Target, a FeoA family protein from Tepidibacter: MQTTLKDLDIEKKCIVIGLLNDGISRRRMLDLGIVPGALIEGIRKSPLGEPKLYKIKGALIALRKEETVNILVKIVEK

Starting nanobody binder, numbered sequentially along the chain: QVQLVESGGGLVQAGGSLRLSCAASGSISSLGRNGWYRQAPGKQRELVATINIFGDTVYADSVKGRFTISRDNAKNTVYLQMNSLKPEDTAVYYCRHRELRNLRLYSYWGQGTQVTVSS

Predicted starting complex, target first:
Amino acid sequence: MQTTLKDLDIEKKCIVIGLLNDGISRRRMLDLGIVPGALIEGIRKSPLGEPKLYKIKGALIALRKEETVNILVKIVEK
Amino acid sequence: QVQLVESGGGLVQAGGSLRLSCAASGSISSLGRNGWYRQAPGKQRELVATINIFGDTVYADSVKGRFTISRDNAKNTVYLQMNSLKPEDTAVYYCRHRELRNLRLYSYWGQGTQVTVSS
């Protein structure tokens, strides 16, 4: 199922298809290892619901909706 | 292969409203994002608003609460409703489409439409 990283539920995993953002934000995401083929796991939400915490290449990275709506993913089914 | 045509620009008094349209011709991938950018004289082009195929929107802080981006998938058209216009909104407005196709990123620009807000 293809969607954005925004929709990845806690404890679910996805594989990055690609990024639609540009500029500094795009470079930051690529530097964090958010590249085509990368595996990302949803870890938890903050008490206010944002940012959400993701596991990317062994690191825990907080991302906000403004970033995750630009990250296209395929949800891993089991 | 995608052509984007903007319309709806013009001259308007401060406090007024305009609605910009961006009609797309050609094939549009479902894995995409549409956006509006603007460039004022002597300034760099800046992002105004984006909408992805799932309807998620992002706005520049300078336009939040005043501008609304929307998309009509049946017409392959993206809109920017601009309310409470200010002289600072004067710029050429460009629509842009970005899409992933076969793991490659493609980017298309319209030719722009002038928006002028007089005080």

All structures and binding effects here are computed predictions, not laboratory measurements.

## Variant 1

The binder mutations are Val58 to Ile and Leu100 to Val. Val58 in CDR2 rests against target Glu66, and Leu100 in CDR3 covers target strand residues Ile17, Gly18 and Leu72. Predicted affinity falls sharply relative to the parent sequence, the best design so far. No reliable complex emerges, though valine may be too short to cover the strands.

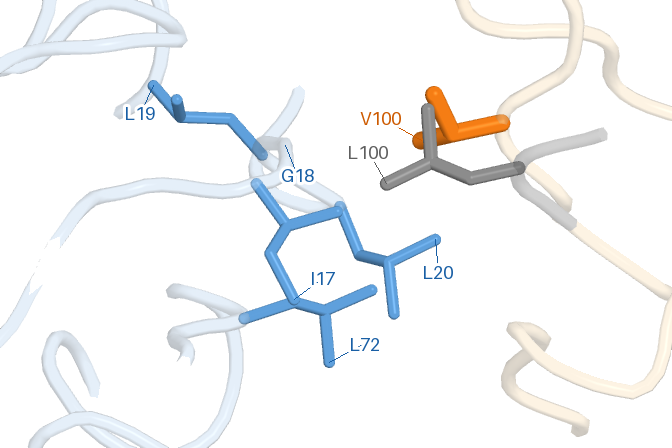
Leu100 to Val, with the old side chain gray, the new one orange, and target residues including Ile17, Gly18 and Leu72 blue. These views use one predicted model apiece and draw its polar contacts as dashes; a bond that most other predictions lack is treated as absent in the text.

## Variant 2

Binder Asn52 goes to Tyr and Phe54 to Ile. Asn52 hydrogen-bonds to the backbone of target Val69, while Phe54 lies against target Thr3 and Thr4. This sequence is predicted to bind far more loosely. Its placement is uncertain, but bulky tyrosine probably cannot reproduce asparagine's bond.

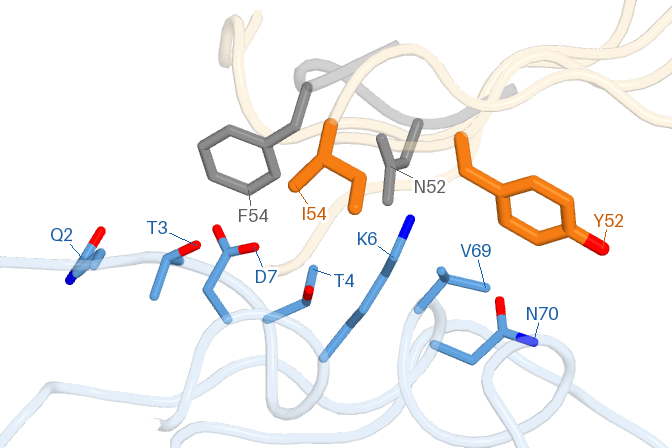
Asn52 to Tyr and Phe54 to Ile, with target Thr3, Thr4 and Val69.

## Variant 3

Binder Leu31 goes to Tyr, Val58 to Lys and Arg96 to Lys. On the target, Leu31 grazes Gln2, Leu20 and Leu72, Val58 meets Glu66, and Arg96 forms a salt bridge with Asp22. The predicted effect on affinity is strongly detrimental. No dependable contacts are available; lysine keeps arginine's charge at 96 but may lack its reach.

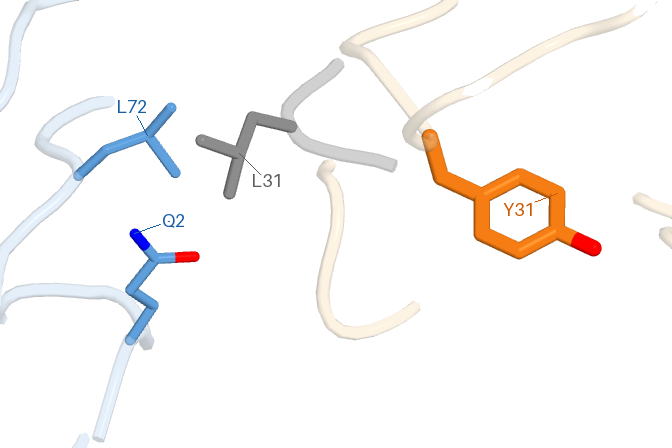
Leu31 to Tyr, overlaid on the parent's pose, with target Gln2 and Leu72.

## Variant 4

The binder takes Arg33 to His and Val58 to Arg. Arg33 in CDR1 leans on target Leu20 and hydrogen-bonds to target Asn70; Val58 touches target Glu66. Computed affinity drops far below the parent's. The binding mode is unresolved, but histidine may be too short to replace arginine.

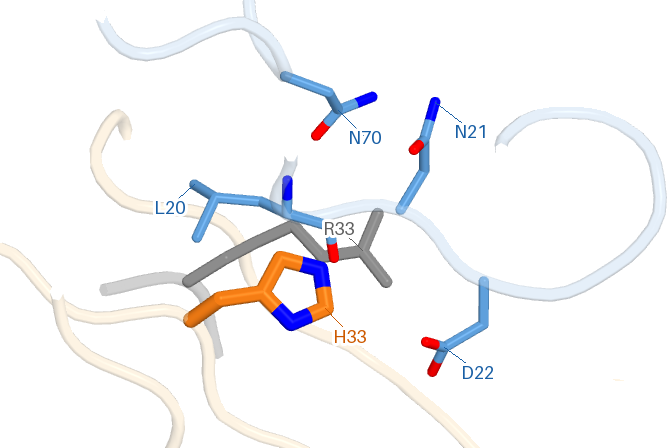
Arg33 to His, with target Leu20, Asp22 and Asn70.

## Variant 5

Binder Asp56 goes to Glu, Val58 to Thr and Leu100 to Phe. Asp56 pairs with target Lys6 and touches target Val69; the others meet target Glu66 and the Ile17 patch, respectively. Much looser binding is expected. With no credible complex, the loss cannot be traced to one mutation.

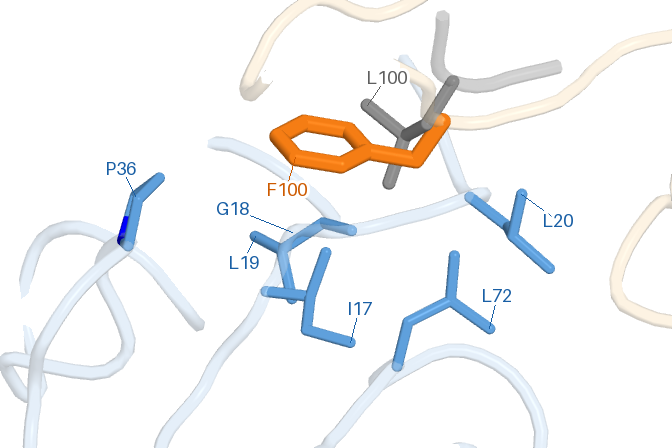
Leu100 to Phe, with target Ile17, Gly18 and Leu72.

## Variant 6

Binder Gly32 goes to Val and Phe54 to Tyr. Gly32 brushes target Leu20, and Phe54 covers target Thr3 and Thr4. The modelled effect on affinity is very unfavorable. The binder finds no convincing position, perhaps because branching at 32 or the added hydroxyl at 54 fits poorly.

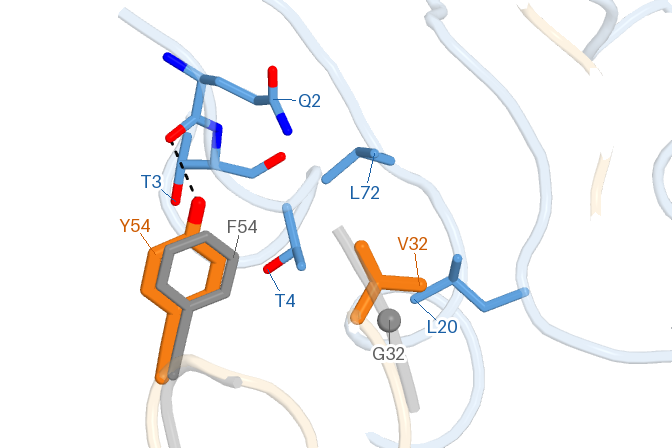
Gly32 to Val and Phe54 to Tyr, with target Thr3, Thr4 and Leu20.

## Variant 7

The binder mutations are Gly32 to Phe, Phe54 to Leu and Arg98 to Glu. Gly32 borders target Leu20, and Phe54 the target's threonine pair. Arg98 hydrogen-bonds to the target backbone at Leu20 and Asn21, near the like-charged target Arg26. Predicted affinity decreases steeply from the parent's. Glutamate might seem a good partner for Arg26, but no trustworthy structure shows what happens.

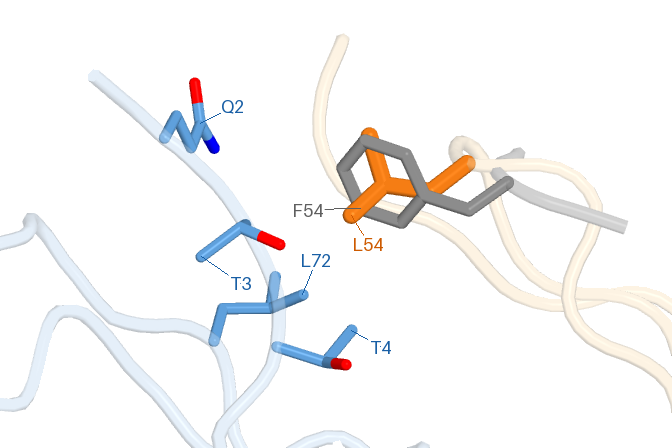
Phe54 to Leu, with target Gln2, Thr3, Thr4 and Leu72.

## Variant 8

Binder Phe54 goes to Gly and Asp56 to Ser, changing the residues that meet target Thr3, Thr4, Lys6 and Val69. The sequence is predicted to bind more loosely. Its geometry is uncertain; giving up both the ring and the salt bridge plausibly leaves CDR2 too little grip.

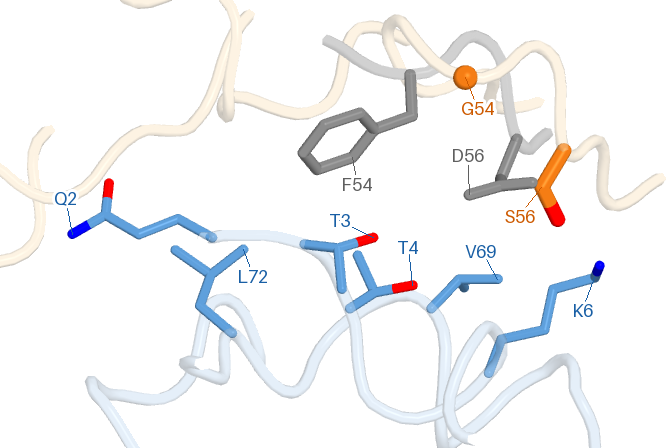
Phe54 to Gly and Asp56 to Ser, with target Thr3, Thr4 and Lys6.

## Variant 9

The binder takes Leu31 to Pro, Glu99 to Leu and Leu100 to Ile. The first two lightly touch the target around Leu20, while Leu100 covers its Ile17 patch. The expected effect on affinity is detrimental. The complex is poorly defined, but proline could distort CDR1, or isoleucine's branching could spoil the fit.

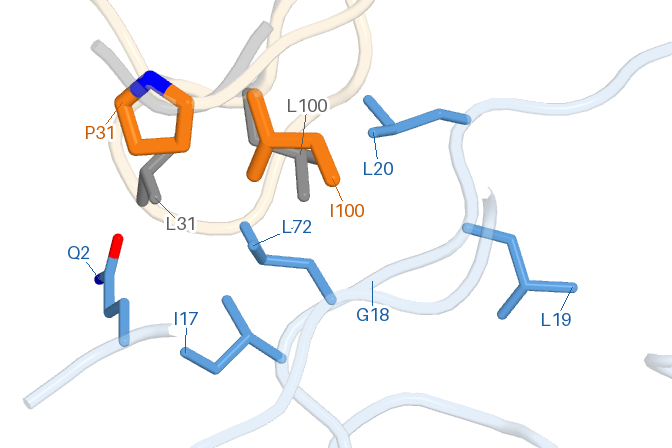
Leu31 to Pro and Leu100 to Ile, with target Ile17, Leu20 and Leu72.

## Variant 10

Binder Asp56 goes to Glu, Thr57 to Glu and Leu105 to Lys. Asp56 pairs with target Lys6, Thr57 has no lasting contact, and Leu105 skims target Leu19, Leu20 and Arg26. Modelled affinity is much lower than the parent's. No reliable arrangement appears, though the new side chains might be repelled by target Asp7 and Arg26.

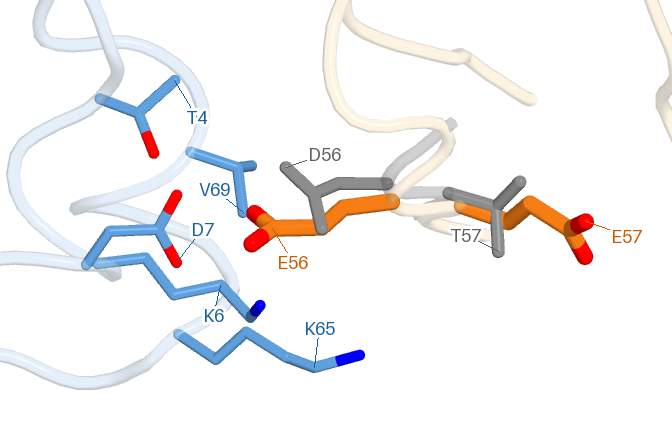
Asp56 to Glu and Thr57 to Glu, overlaid on the parent's pose, with target Lys6, Asp7 and Lys65.

## Variant 11

Binder Gly32 goes to Ala beside target Leu20, and binder Leu100 to Phe over target Ile17, Gly18 and Leu72. This sequence is expected to bind far less tightly. Its contacts are uncertain, but both variants with Phe100 fare badly, hinting that the ring is too bulky there.

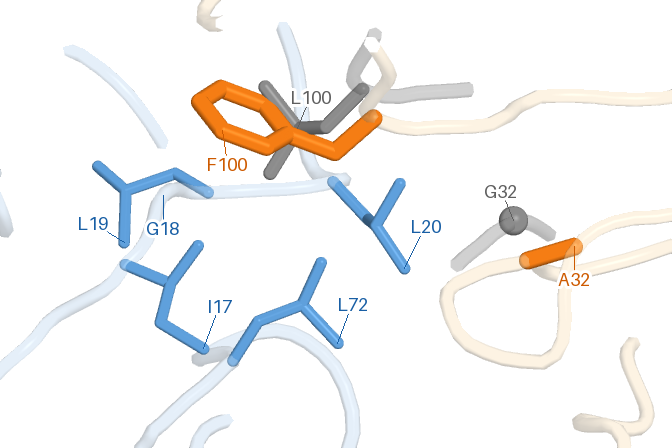
Gly32 to Ala and Leu100 to Phe, with target Ile17, Gly18 and Leu20.

## Variant 12

The binder mutations are Arg33 to Lys and Arg98 to Ile. Arg33 contacts target Leu20 and Asn70; Arg98 bonds to the target's loop backbone near its Arg26. The predicted effect on affinity is beneficial, and this variant replaces the starting design as the parent sequence.

Lys33 keeps both contacts, while Ile98 only grazes target Leu20. Binder Leu105 settles against target Leu20 and Arg26, and the backbone of binder Thr57 bonds to target Lys65. Binder Tyr37 loses its hydrogen bond to target Asp22, and binder Leu100 slips off target Ile17 and Leu72. Replacing the positive charge near Arg26 with a neutral side chain may outweigh these losses, although neither mutation is tested alone.

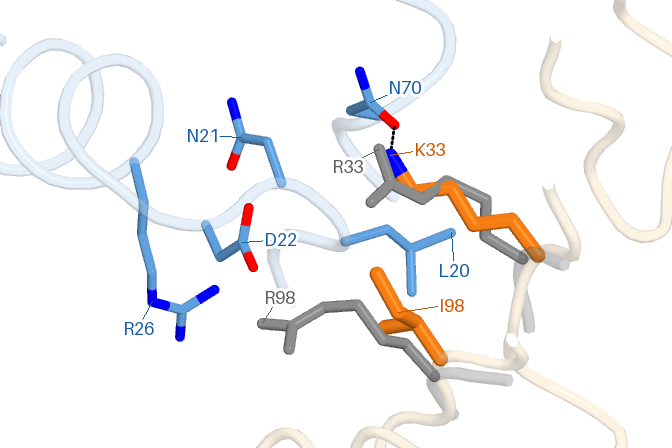
Arg33 to Lys and Arg98 to Ile, with target Leu20, Arg26 and Asn70.

## Variant 13

Binder Leu31 goes to Tyr and Phe54 to Leu. In this parent, Leu31 touches target Leu72, and Phe54 spans target Gln2, Thr3 and Thr4. Predicted affinity decreases relative to the parent sequence. Tyr31 adds packing and a hydrogen bond with Gln2, but Leu54 reaches only Thr3, and that reduced coverage may be the greater effect.

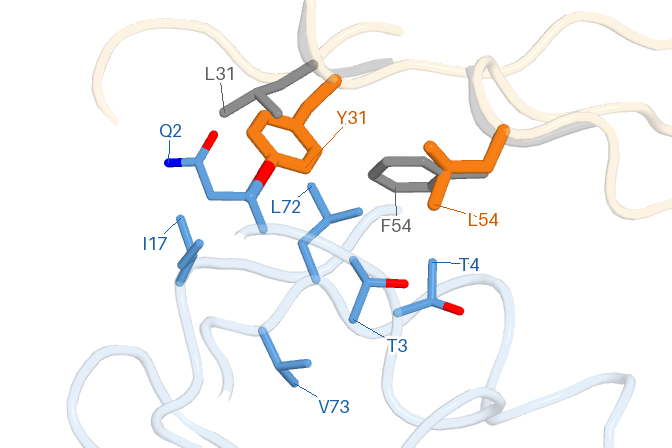
Leu31 to Tyr and Phe54 to Leu, with target Gln2, Thr3, Thr4 and Leu72.

## Variant 14

Binder Leu31 goes to Tyr and Gly32 to Asn. Leu31 rests on target Leu72, and Gly32 brushes target Leu20. The sequence is predicted to bind more tightly, and both mutations carry forward.

Tyr31 hydrogen-bonds to target Gln2 and lies across target Ile17 and Leu72, while Asn32 stays peripheral. A ring with a polar tip plausibly suits this hydrophobic patch and its polar rim, though Asn32 could also help shape the loop.

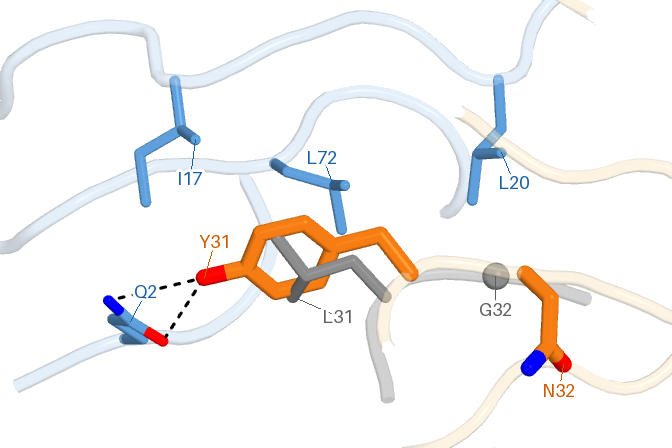
Leu31 to Tyr and Gly32 to Asn, with target Gln2, Ile17, Leu20 and Leu72.

## Variant 15

The binder takes Tyr31 to Met and Arg96 to Pro. Tyr31 engages target Gln2, Ile17 and Leu72, and Arg96 pairs with target Asp22. The computed effect on affinity is detrimental. Met31 keeps the hydrophobic contacts without the hydrogen bond, and Pro96 makes no lasting contact. Losing two polar links is the likely cost.

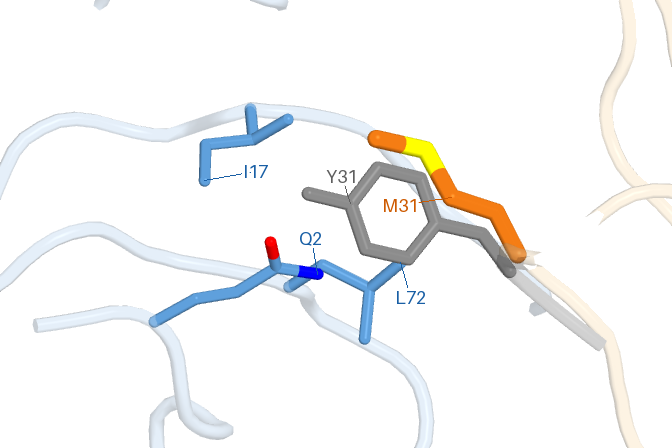
Tyr31 to Met, with target Gln2, Ile17 and Leu72.

## Variant 16

Binder Asn32 goes to Val and Leu103 to Ala. Asn32 skims target Leu20, and Leu103 in CDR3 sits against target Pro36. Modelled affinity falls below the parent's. Val32 remains marginal, while Ala103 no longer holds onto the target, suggesting that a methyl group is too short to reach Pro36.

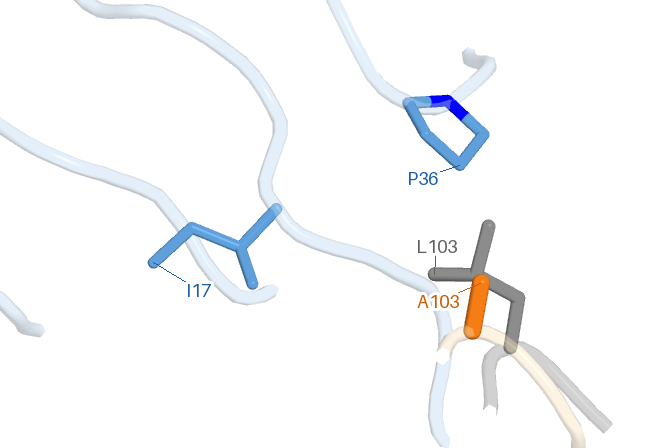
Leu103 to Ala, with target Ile17 and Pro36.

## Variant 17

The binder mutations are Lys33 to His and Glu99 to Leu. Lys33 lies against target Leu20 and Asn70, hydrogen-bonding to Asn70 and the Leu20 backbone; Glu99 only grazes Leu20. This sequence is predicted to bind much more loosely. As in the other His33 variant, no dependable complex forms, which suggests that position 33 needs a long, positive side chain.

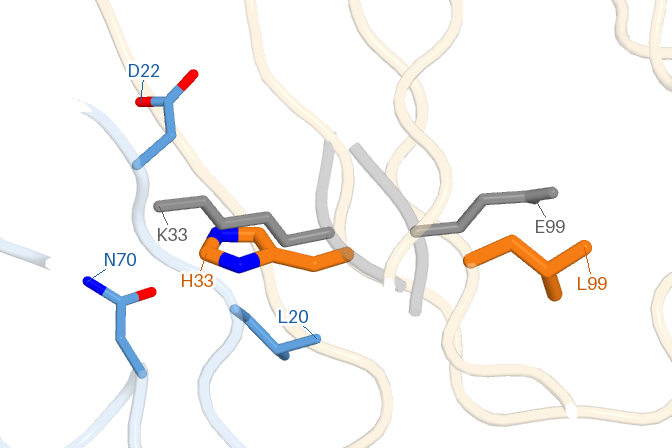
Lys33 to His and Glu99 to Leu, with target Leu20, Asp22 and Asn70.

## Variant 18

Binder Phe54 goes to Leu, Asp56 to Gly and Leu103 to Asn. On the target, Phe54 covers Gln2 through Thr4, Asp56 touches Val69 and pairs with Lys6 close to Asp7, and Leu103 meets Pro36. The predicted effect on affinity is beneficial, and all three mutations are kept.

Leu54 contacts target Thr3, Thr4 and Leu72, and Gly56 just brushes Val69. Asn103 retains Pro36 and bonds through its backbone to target Arg26. Binder Lys33 trades its bond to target Asn70 for a salt bridge with target Asp22, while binder Asn52 picks up Asn70. Binder Thr57 and Leu105 release target Lys65 and Leu20, respectively.

Glycine sacrifices the Lys6 salt bridge but may relieve repulsion from Asp7 and let Leu54 sit better than in variant 13. The individual contributions cannot be separated.

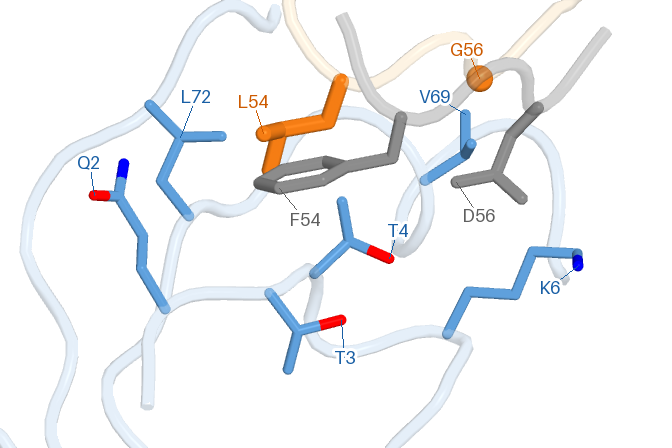
Phe54 to Leu and Asp56 to Gly, with target Thr3, Thr4, Lys6 and Leu72.

## What the predictions favor

Variant 18 is the best design overall, with predicted binding far better than the start. It carries Leu31 to Tyr, Gly32 to Asn, Arg33 to Lys, Phe54 to Leu, Asp56 to Gly, Arg98 to Ile and Leu103 to Asn.

Final sequence: QVQLVESGGGLVQAGGSLRLSCAASGSISSYNKNGWYRQAPGKQRELVATINILGGTVYADSVKGRFTISRDNAKNTVYLQMNSLKPEDTAVYYCRHIELRNNRLYSYWGQGTQVTVSS

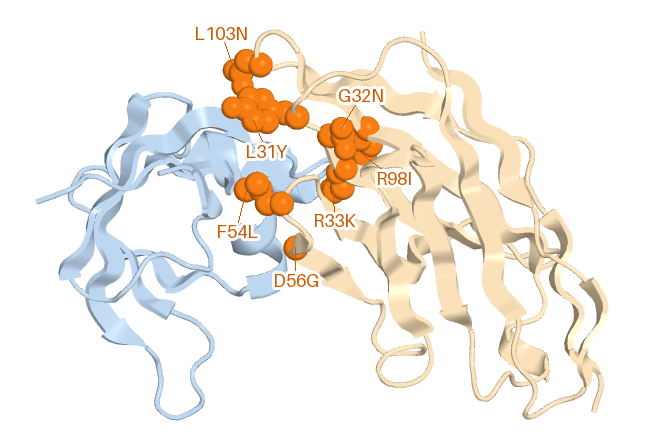
The final complex, with the target pale blue, the binder pale orange, and side chains that differ from the start as orange spheres.

The predictions favor long, positive side chains at binder positions 33 and 96, paired with target Asp22. Nearby, they favor uncharged binder residues: Ile98 and Leu105 against Asp22, with Leu105 also meeting target Arg26. The target's strands suit binder Tyr31, which covers Ile17 and Leu72 while bonding to Gln2, along with hydrophobic binder Leu54 and Leu100. Binder Asn52 supplies hydrogen bonds to the target helix at Val69 and Asn70, and binder Val58 rests on its Glu66. Binder position 103 appears to need enough length to reach target Pro36.

The predictions disfavor binder variants with histidine at 33, glutamate at 56, or replacements for Asn52, Val58, Arg96 or Leu100, although each was tried only alongside other mutations. They also suggest avoiding positive charge beside target Arg26 and negative charge beside target Asp7, even at the price of a hydrogen bond or salt bridge.